# Designing a minibinder against a fungal cupin

The target is a cupin type-1 domain-containing protein from the fungal family Dacrymycetaceae, possibly represented here by just one domain. The site comprises a strand near its C-terminus and the neighboring loops.

Target sequence: MGMKRIVTGHASTCTPGKEPVVKILINGEPSYTSHANTVQIAQVWQTHGTPTHVQGEKDETEGANPNAIVVQDGSNMRWGELQPGAFVAMHRTSSVDYNIMTHGTIALVTPKEELDPSDIPTDLNDPRLEHTLASQGDVIIQRGTLHGWLNKGDVPAAWVSVILPADSYKTAEGETVKDGFWAKRSA

Starting binder, 69 residues: DEAYSVTPEVAPDVDYRDVNLDFLFFDGDEAVVVYSNAGEERTIRIPVSDFEDNDGSVTLYITKDSERR

Computed backbone of the complex, before any changes:
């Protein structure tokens, strides 16, 4: 279905002592990237540095990697939509992701038992995985966890993410878990 | 159906925290891996045969200026 972003800024001139005029720098849809006609993503906004920057009129998504998840030393705000039956394979990024459901219902797919790292399931219905449903208005906070996404419903599922880089997760034994993707290819 | 994975490893002068695997998808006989190092986006195409020669897995070795498998 898509989304609209509204990005504000200040006019470049202001009478001393006055509150500046607000400009609406962007009021429209982001650029979409489609995968397999069933998954759509868009970069919505990015920040660099902490504290971040509010000067200027640059669209911080211009020239950005259209597939980016984690933006180092900053944040990445993105939108995603899965058609009915679509999925995103099991993966991990070293990040904290704030995901807000905007439409439909998604299954968050996670391991319910310890897995051999060489045998991560690629079928999201594998019995070693569990499904946690989230619907419009629900929030999912990913904390560097291995997960997949599956739309088991009959309407599109969409959400907005704000993604912050994190140190890699280390087990109690001091082992760093791998980032990566574990995907099935149909022949 | 065939199961494939990509995981990163880094050269000693690359900080693993600067490396992100952004996406993996398949285009015909190639896997397309989008990744970044220190904010610089890169895309590499890996023949599916490389995965098949290594039990479905490719380790992407990332150096300061390049990558290899």
């Amino acid at each position: 279905m898509g989304m609209k972003r509204i990005v504000t800024g200040h006019a470049s001139t202001c009478t001393p002592g006055k509150e500046p005029v607000v400009k609406i720098l962007i009021n429209g849809e982001p650029s979409y990237t489609s995968h397999a006609n069933t998954v759509q993503i868009a970069q919505v906004w990015q920040t660099h540095g902490t504290p971040t920057h509010v000067q200027g009129e640059k669209d911080e998504t211009e020239g950005a990697n259209p597939n980016a998840i984690v933006v180092q030393d900053g944040s990445n705000m993105r939108w995603g939509e899965l058609q009915p039956g679509a999925f995103v394979a099991m993966h991990r990024t070293s990040s904290v992701d704030y995901n807000i459901m905007t439409h439909g219902t998604i299954a968050l797919v996670t391991p319910k038992e310890e897995l051999d790292p060489s045998d991560i399931p690629t079928d999201l219905n594998d019995p070693r995985l569990e499904h946690t449903l989230a619907s419009q208005g629900d929030v999912i906070i990913q904390r560097g966890t291995l997960h997949g996404w599956l739309n088991k419903g009959d309407v599109p599922a969409a959400w907005v993410s704000v993604i912050l880089p994190a140190d890699s997760y280390k087990t109690a034994e001091g082992e760093t878990v791998k980032d990566g993707f574990w995907a099935k290819r149909s022949a | 159906d065939e199961a494939y994975s990509v995981t990163p490893e880094v050269a000693p002068d690359v900080d693993y925290r600067d490396v992100n695997l952004d996406f993996l998808f398949f285009d015909g006989d190639e896997a397309v891996v989008v990744y970044s190092n220190a904010g610089e986006e890169r895309t590499i195409r890996i023949p599916v045969s490389d995965f098949e020669d290594n039990d479905g897995s490719v380790t992407l070795y990332i150096t300061k200026d390049s990558e290899r498998r």

All structures and binding effects here are computed predictions, and experiments might show something different. Each mutant is made from, and compared with, the running best. Residues belong to the binder unless labelled as the target's.

## The binder's first and second strands

Q: What do Ser5Glu in the first strand and Leu24Gln in the second do?

A: They are predicted to be damaging. Neither the start nor this mutant docks convincingly, so contacts cannot explain why.

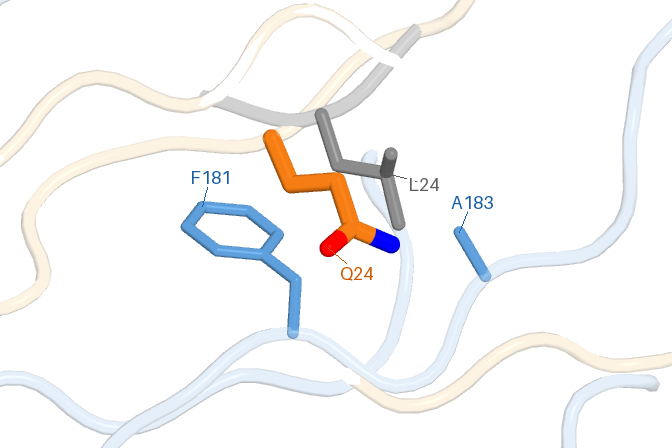
Leu24Gln near target Phe181 and Ala183, with the old side chain gray, the new one orange and target residues blue. Throughout, dashed lines are the polar contacts of just the one model drawn; the text counts only contacts that most of the models share.

Q: How do the first-strand changes Tyr4His and Ser5Gln fare?

A: The pair is computed to be unfavorable. There is still no reliable interface to interpret, and the start remains the running best.

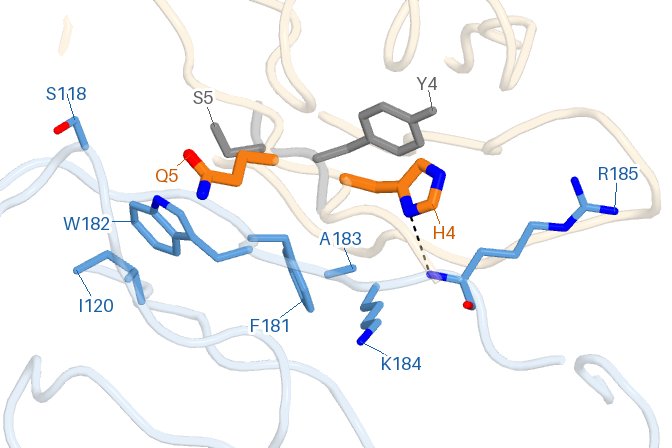
Tyr4His and Ser5Gln near target Trp182 and Arg185.

Q: What about Tyr16Lys in a loop, with Phe23Ala in the second strand?

A: This mutant is predicted to be advantageous and becomes the running best. A defined complex emerges, with Ala23 against target Asn67 and Lys16 grazing target Ser168. Removing a bulky ring may let the binder settle, though neither change is tested alone.

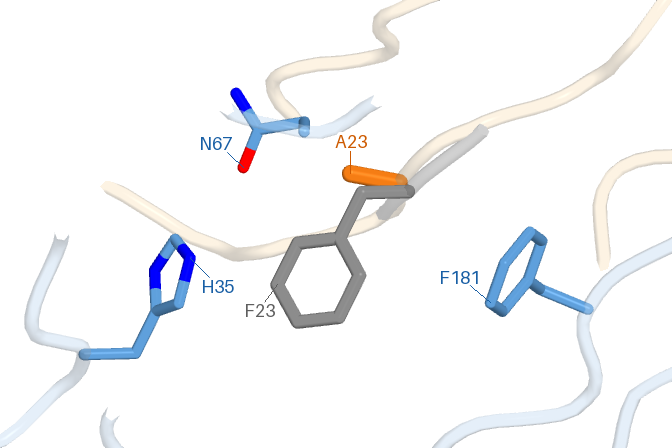
Phe23Ala near target His35, Asn67 and Phe181.

Q: What follows from Asp22Arg in the second strand?

A: It is expected to reduce affinity sharply. Asp22 hydrogen-bonds to target Asn65 and touches target Ala68, whereas the mutant has no dependable placement. A long, positive side chain probably fits this loop poorly.

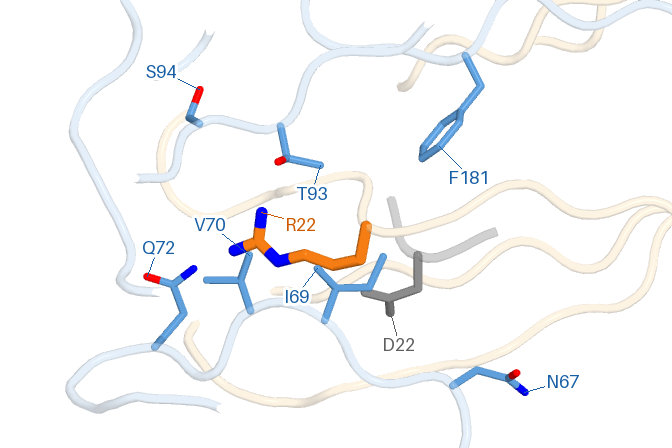
Asp22Arg near target Asn67, Ile69 and Val70.

Q: How does Asp22Tyr fare alongside Ser5Ile?

A: The combination is predicted to be strongly deleterious. Ser5 rests against target Trp182 beforehand, but the mutant's docking is uncertain. Losing the Asp22 hydrogen bond could explain both replacements at that position, although Ile5 may contribute.

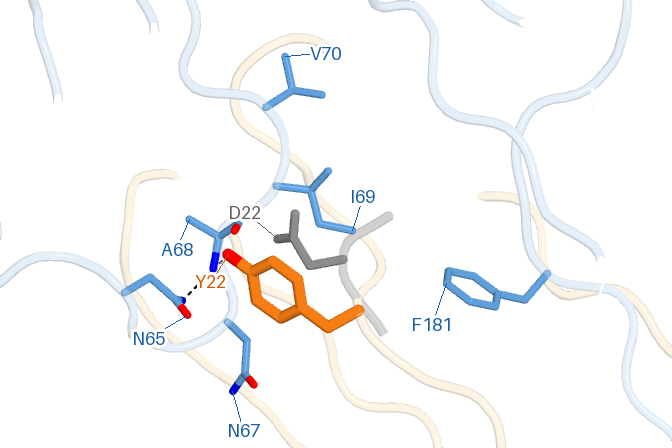
Asp22Tyr near target Asn65, Asn67 and Ala68.

## Along the target's strand and nearby loops

Q: What happens with Phe26Asp in the second strand and Gly28Gln in the following loop?

A: They are computed to be unfavorable. In the running best, target Arg185 lies against Phe26 and hydrogen-bonds to the Gly28 backbone. The mutant lacks a clear binding mode, perhaps through losing the ring, glycine's backbone freedom, or both.

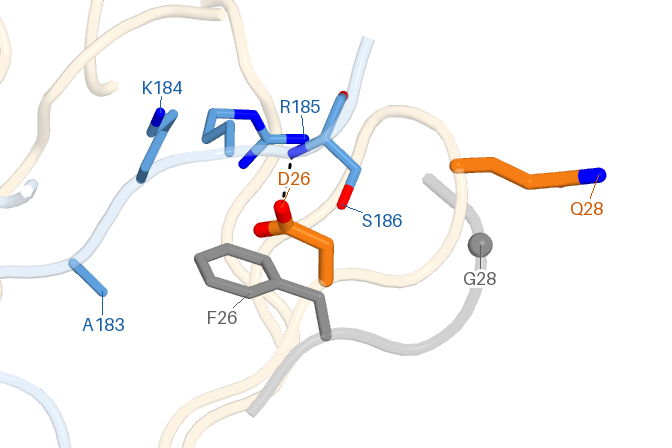
Phe26Asp and Gly28Gln near target Lys184 and Arg185.

Q: What do Glu9Thr in the first strand and Asn20Phe in the second do?

A: Their predicted effect is neutral, and they are not kept. Position 9 loses its salt bridge to target Lys178. Phe20 gives up a hydrogen bond to target Gln72 but reaches target Pro165, while Asp18 now bonds to that glutamine. Asp22 and Ala23 also lose contacts, so gains and losses may cancel.

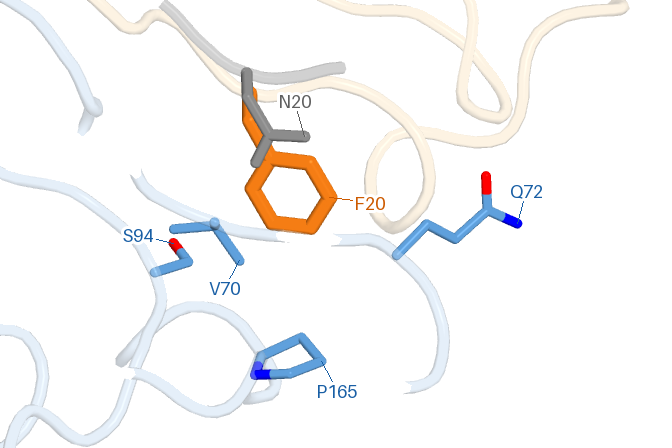
Asn20Phe near target Val70, Gln72 and Pro165.

Q: How do the second-strand changes Phe25Ile and Phe26Tyr fare?

A: They are predicted to be severely damaging. The original rings meet target His35 and Arg185, respectively, and the mutant cannot be placed reliably. Isoleucine's branching or tyrosine's hydroxyl might disturb the fit.

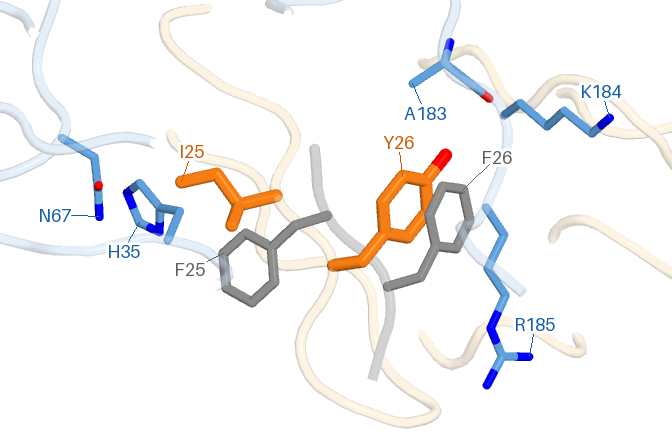
Phe25Ile and Phe26Tyr near target His35 and Arg185.

Q: What does Asn20Ser do alone?

A: It is predicted to be tolerated, leaving the running best unchanged. The shorter serine still touches target Val70 but loses the hydrogen bond to target Gln72, suggesting that this bond is dispensable.

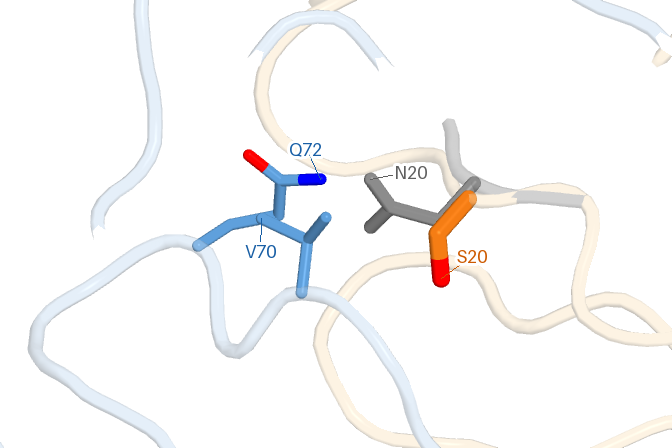
Asn20Ser near target Val70 and Gln72.

Q: What about Ala3Trp in the first strand, with Leu24Met?

A: A large reduction in affinity is expected. Ala3 sits against target Thr122 and Leu24 against target Phe181, but the mutant finds no clear placement. Tryptophan may be too bulky here, though methionine could share responsibility.

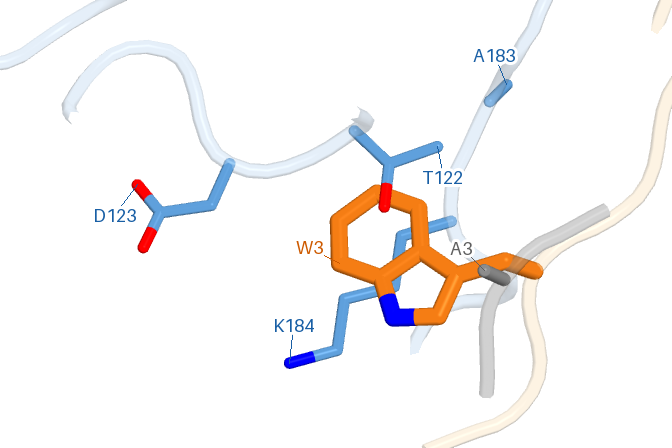
Ala3Trp near target Thr122 and Lys184.

## The binder's strands and helix

Q: How do Ser5Asp and the helix change Glu52Asp fare?

A: They are predicted to be neutral and are left behind. Asp5 maintains contact with target Trp182, position 52 loses a marginal touch on target Arg185, and Asp1 gains a salt bridge to target Lys184.

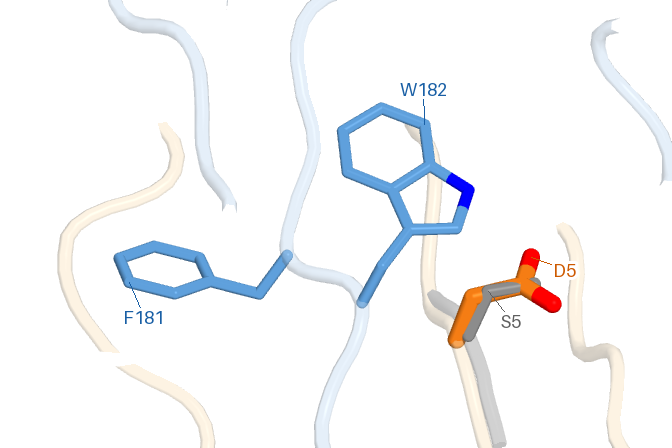
Ser5Asp near target Phe181 and Trp182.

Q: What comes of Ala3Ser with Ser57Arg in the fifth strand?

A: The pair is computed to be favorable and is carried forward. Ser3 stays against target Thr122 and adds a hydrogen bond that alanine's side chain cannot make. Position 57, previously without a steady partner, now brushes target Ser118.

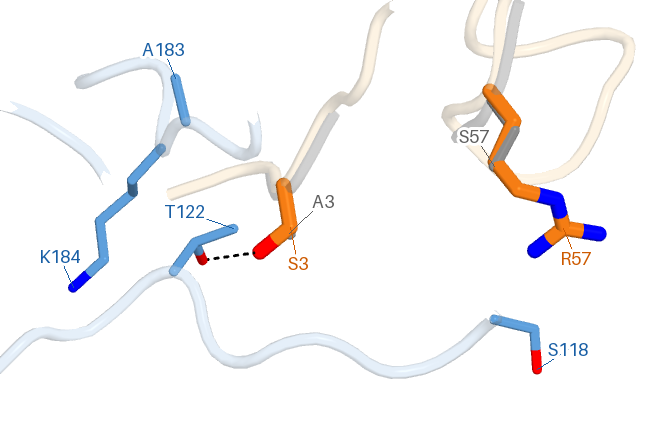
Ala3Ser and Ser57Arg near target Thr122 and Ser118.

Q: What do Leu24Phe and the helix change Val48Leu do?

A: They are expected to enhance affinity, and both join the running best. Phe24 keeps the contact with target Phe181 and extends to target Ala183, while Leu48, like valine, meets target Arg185. Pro8 and Phe26 gain contacts with target Asp179 and Ala183, respectively. Fuller packing may outweigh the loss of Asp29's salt bridge to target Arg185, but neither change can be credited alone.

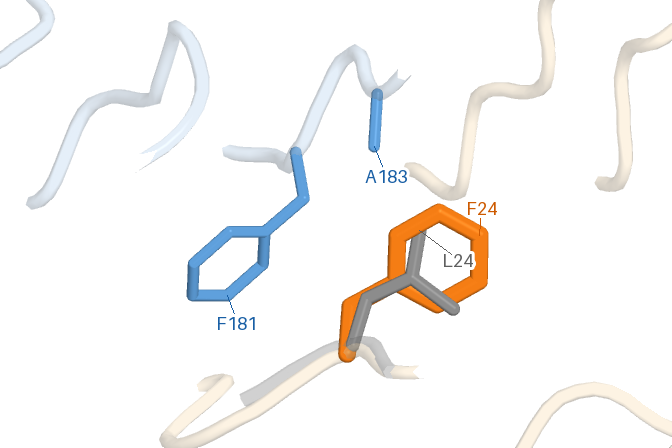
Leu24Phe near target Phe181 and Ala183.

## Around the strand pairing

Q: What is the effect of Arg57Thr?

A: The change is predicted to be neutral, and Arg57 stays. Threonine loses the faint contact with target Ser118, which suggests that Ser3 matters more in the earlier pair.

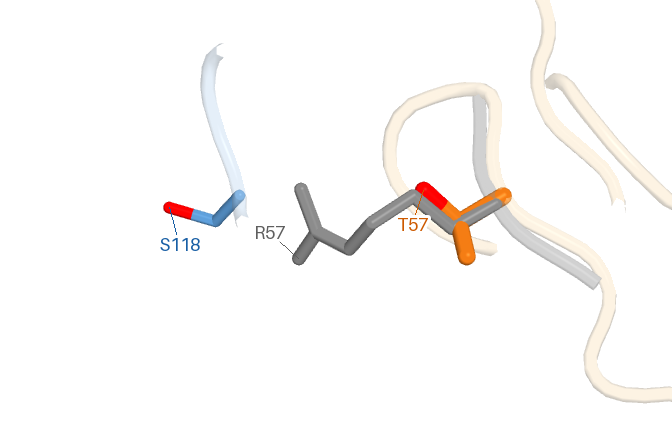
Arg57Thr near target Ser118.

Q: How does Pro8Leu in the first strand fare?

A: It is predicted to be beneficial and is kept. Proline only rests against target Asp179, whereas Leu8 forms a backbone-to-backbone hydrogen bond with it. Val6 also gains contact with target Phe181. Leucine has the backbone NH that proline lacks, which probably extends the strand pairing.

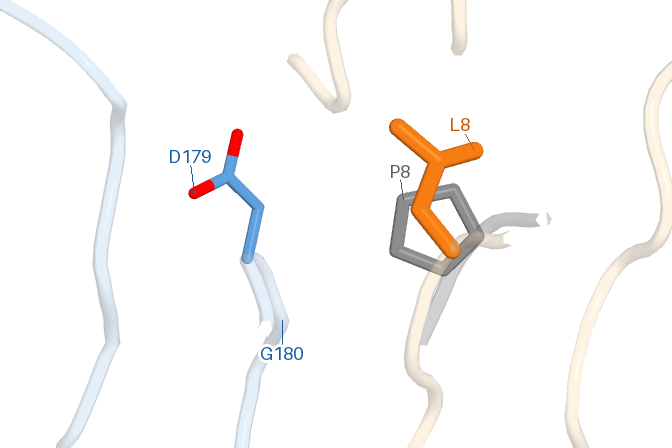
Pro8Leu near target Asp179 and Gly180.

Q: What happens when Asn20Ser and Glu52Asp are combined?

A: They are predicted to be tolerated, without displacing the running best. Ser20 only grazes target Val70 and Gln72, losing the hydrogen bond to the latter. Position 52 has no lasting target contact in either form.

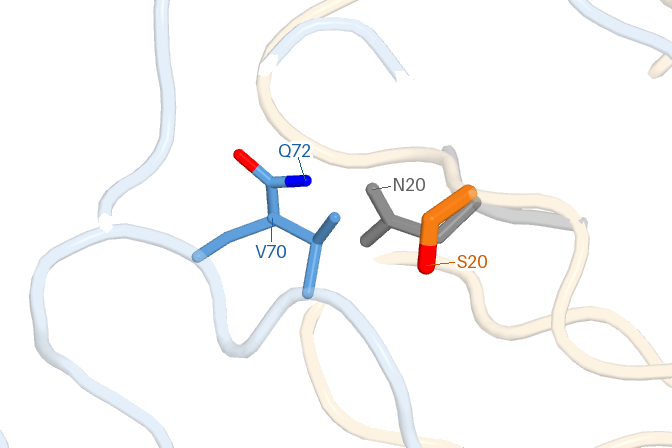
Asn20Ser beside target Val70 and Gln72.

Q: What about Phe26Gln with Glu41Ser in the fourth strand?

A: This mutant is computed to be highly unfavorable. Beforehand, Phe26 spans target Ala183, Lys184 and Arg185, and Glu41 hydrogen-bonds to target Asn65. Docking becomes unreliable, plausibly because glutamine lacks the ring's flat surface, serine lacks glutamate's reach, or both.

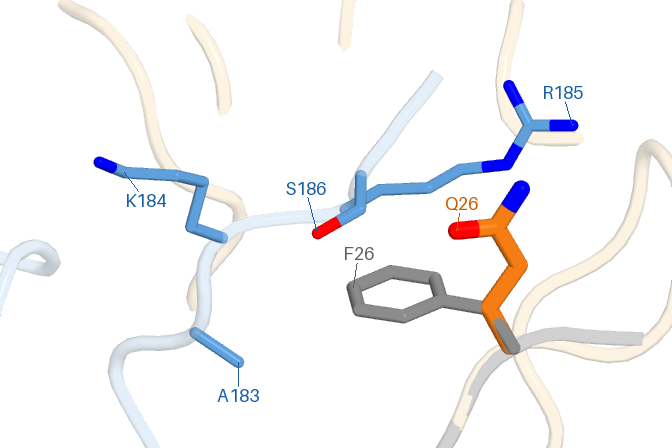
Phe26Gln, overlaid on the earlier design's pose, near target Ala183, Lys184 and Arg185.

## The whole interface

The overall best carries Ala3Ser, Pro8Leu, Tyr16Lys, Phe23Ala, Leu24Phe, Val48Leu and Ser57Arg. Together these are predicted to be highly advantageous over the start, giving a confidently modelled interface.

Final binder: DESYSVTLEVAPDVDKRDVNLDAFFFDGDEAVVVYSNAGEERTIRIPLSDFEDNDGRVTLYITKDSERR

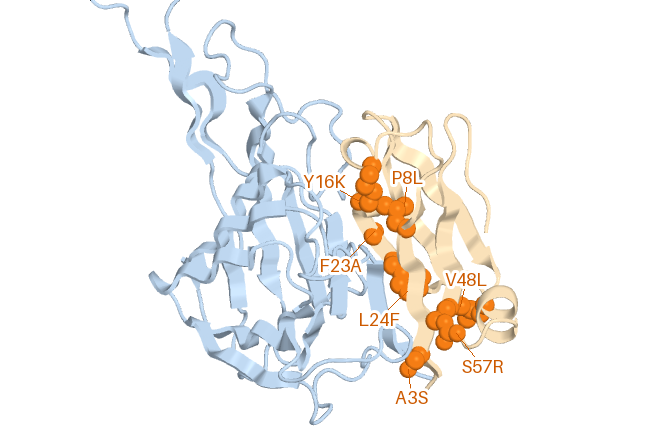
The final complex, with the target pale blue, the binder pale orange and side chains that differ from the start as orange spheres.

The predictions favor a binder strand whose backbone pairs, through positions 2, 4, 6 and 8, with target Arg185, Ala183, Phe181 and Asp179. They prefer a small hydrogen-bonding side chain at position 3 and an available backbone NH at 8. Alongside, Phe24, Phe26 and Leu48 supply hydrophobic cover for the target's strand.

At the target's loops, the favored design offers acidic Asp22 and Glu41 to target Asn65, small Ala23 to target Asn67, and positive Lys16 and Arg17 to target Asp179 and Asp167. Positions 20, 52 and 57 appear permissive. The predictions argue against proline at 8 and large residues at 22 and, less certainly because those changes come in pairs, against bulk at 3 or replacing Phe25 or Phe26.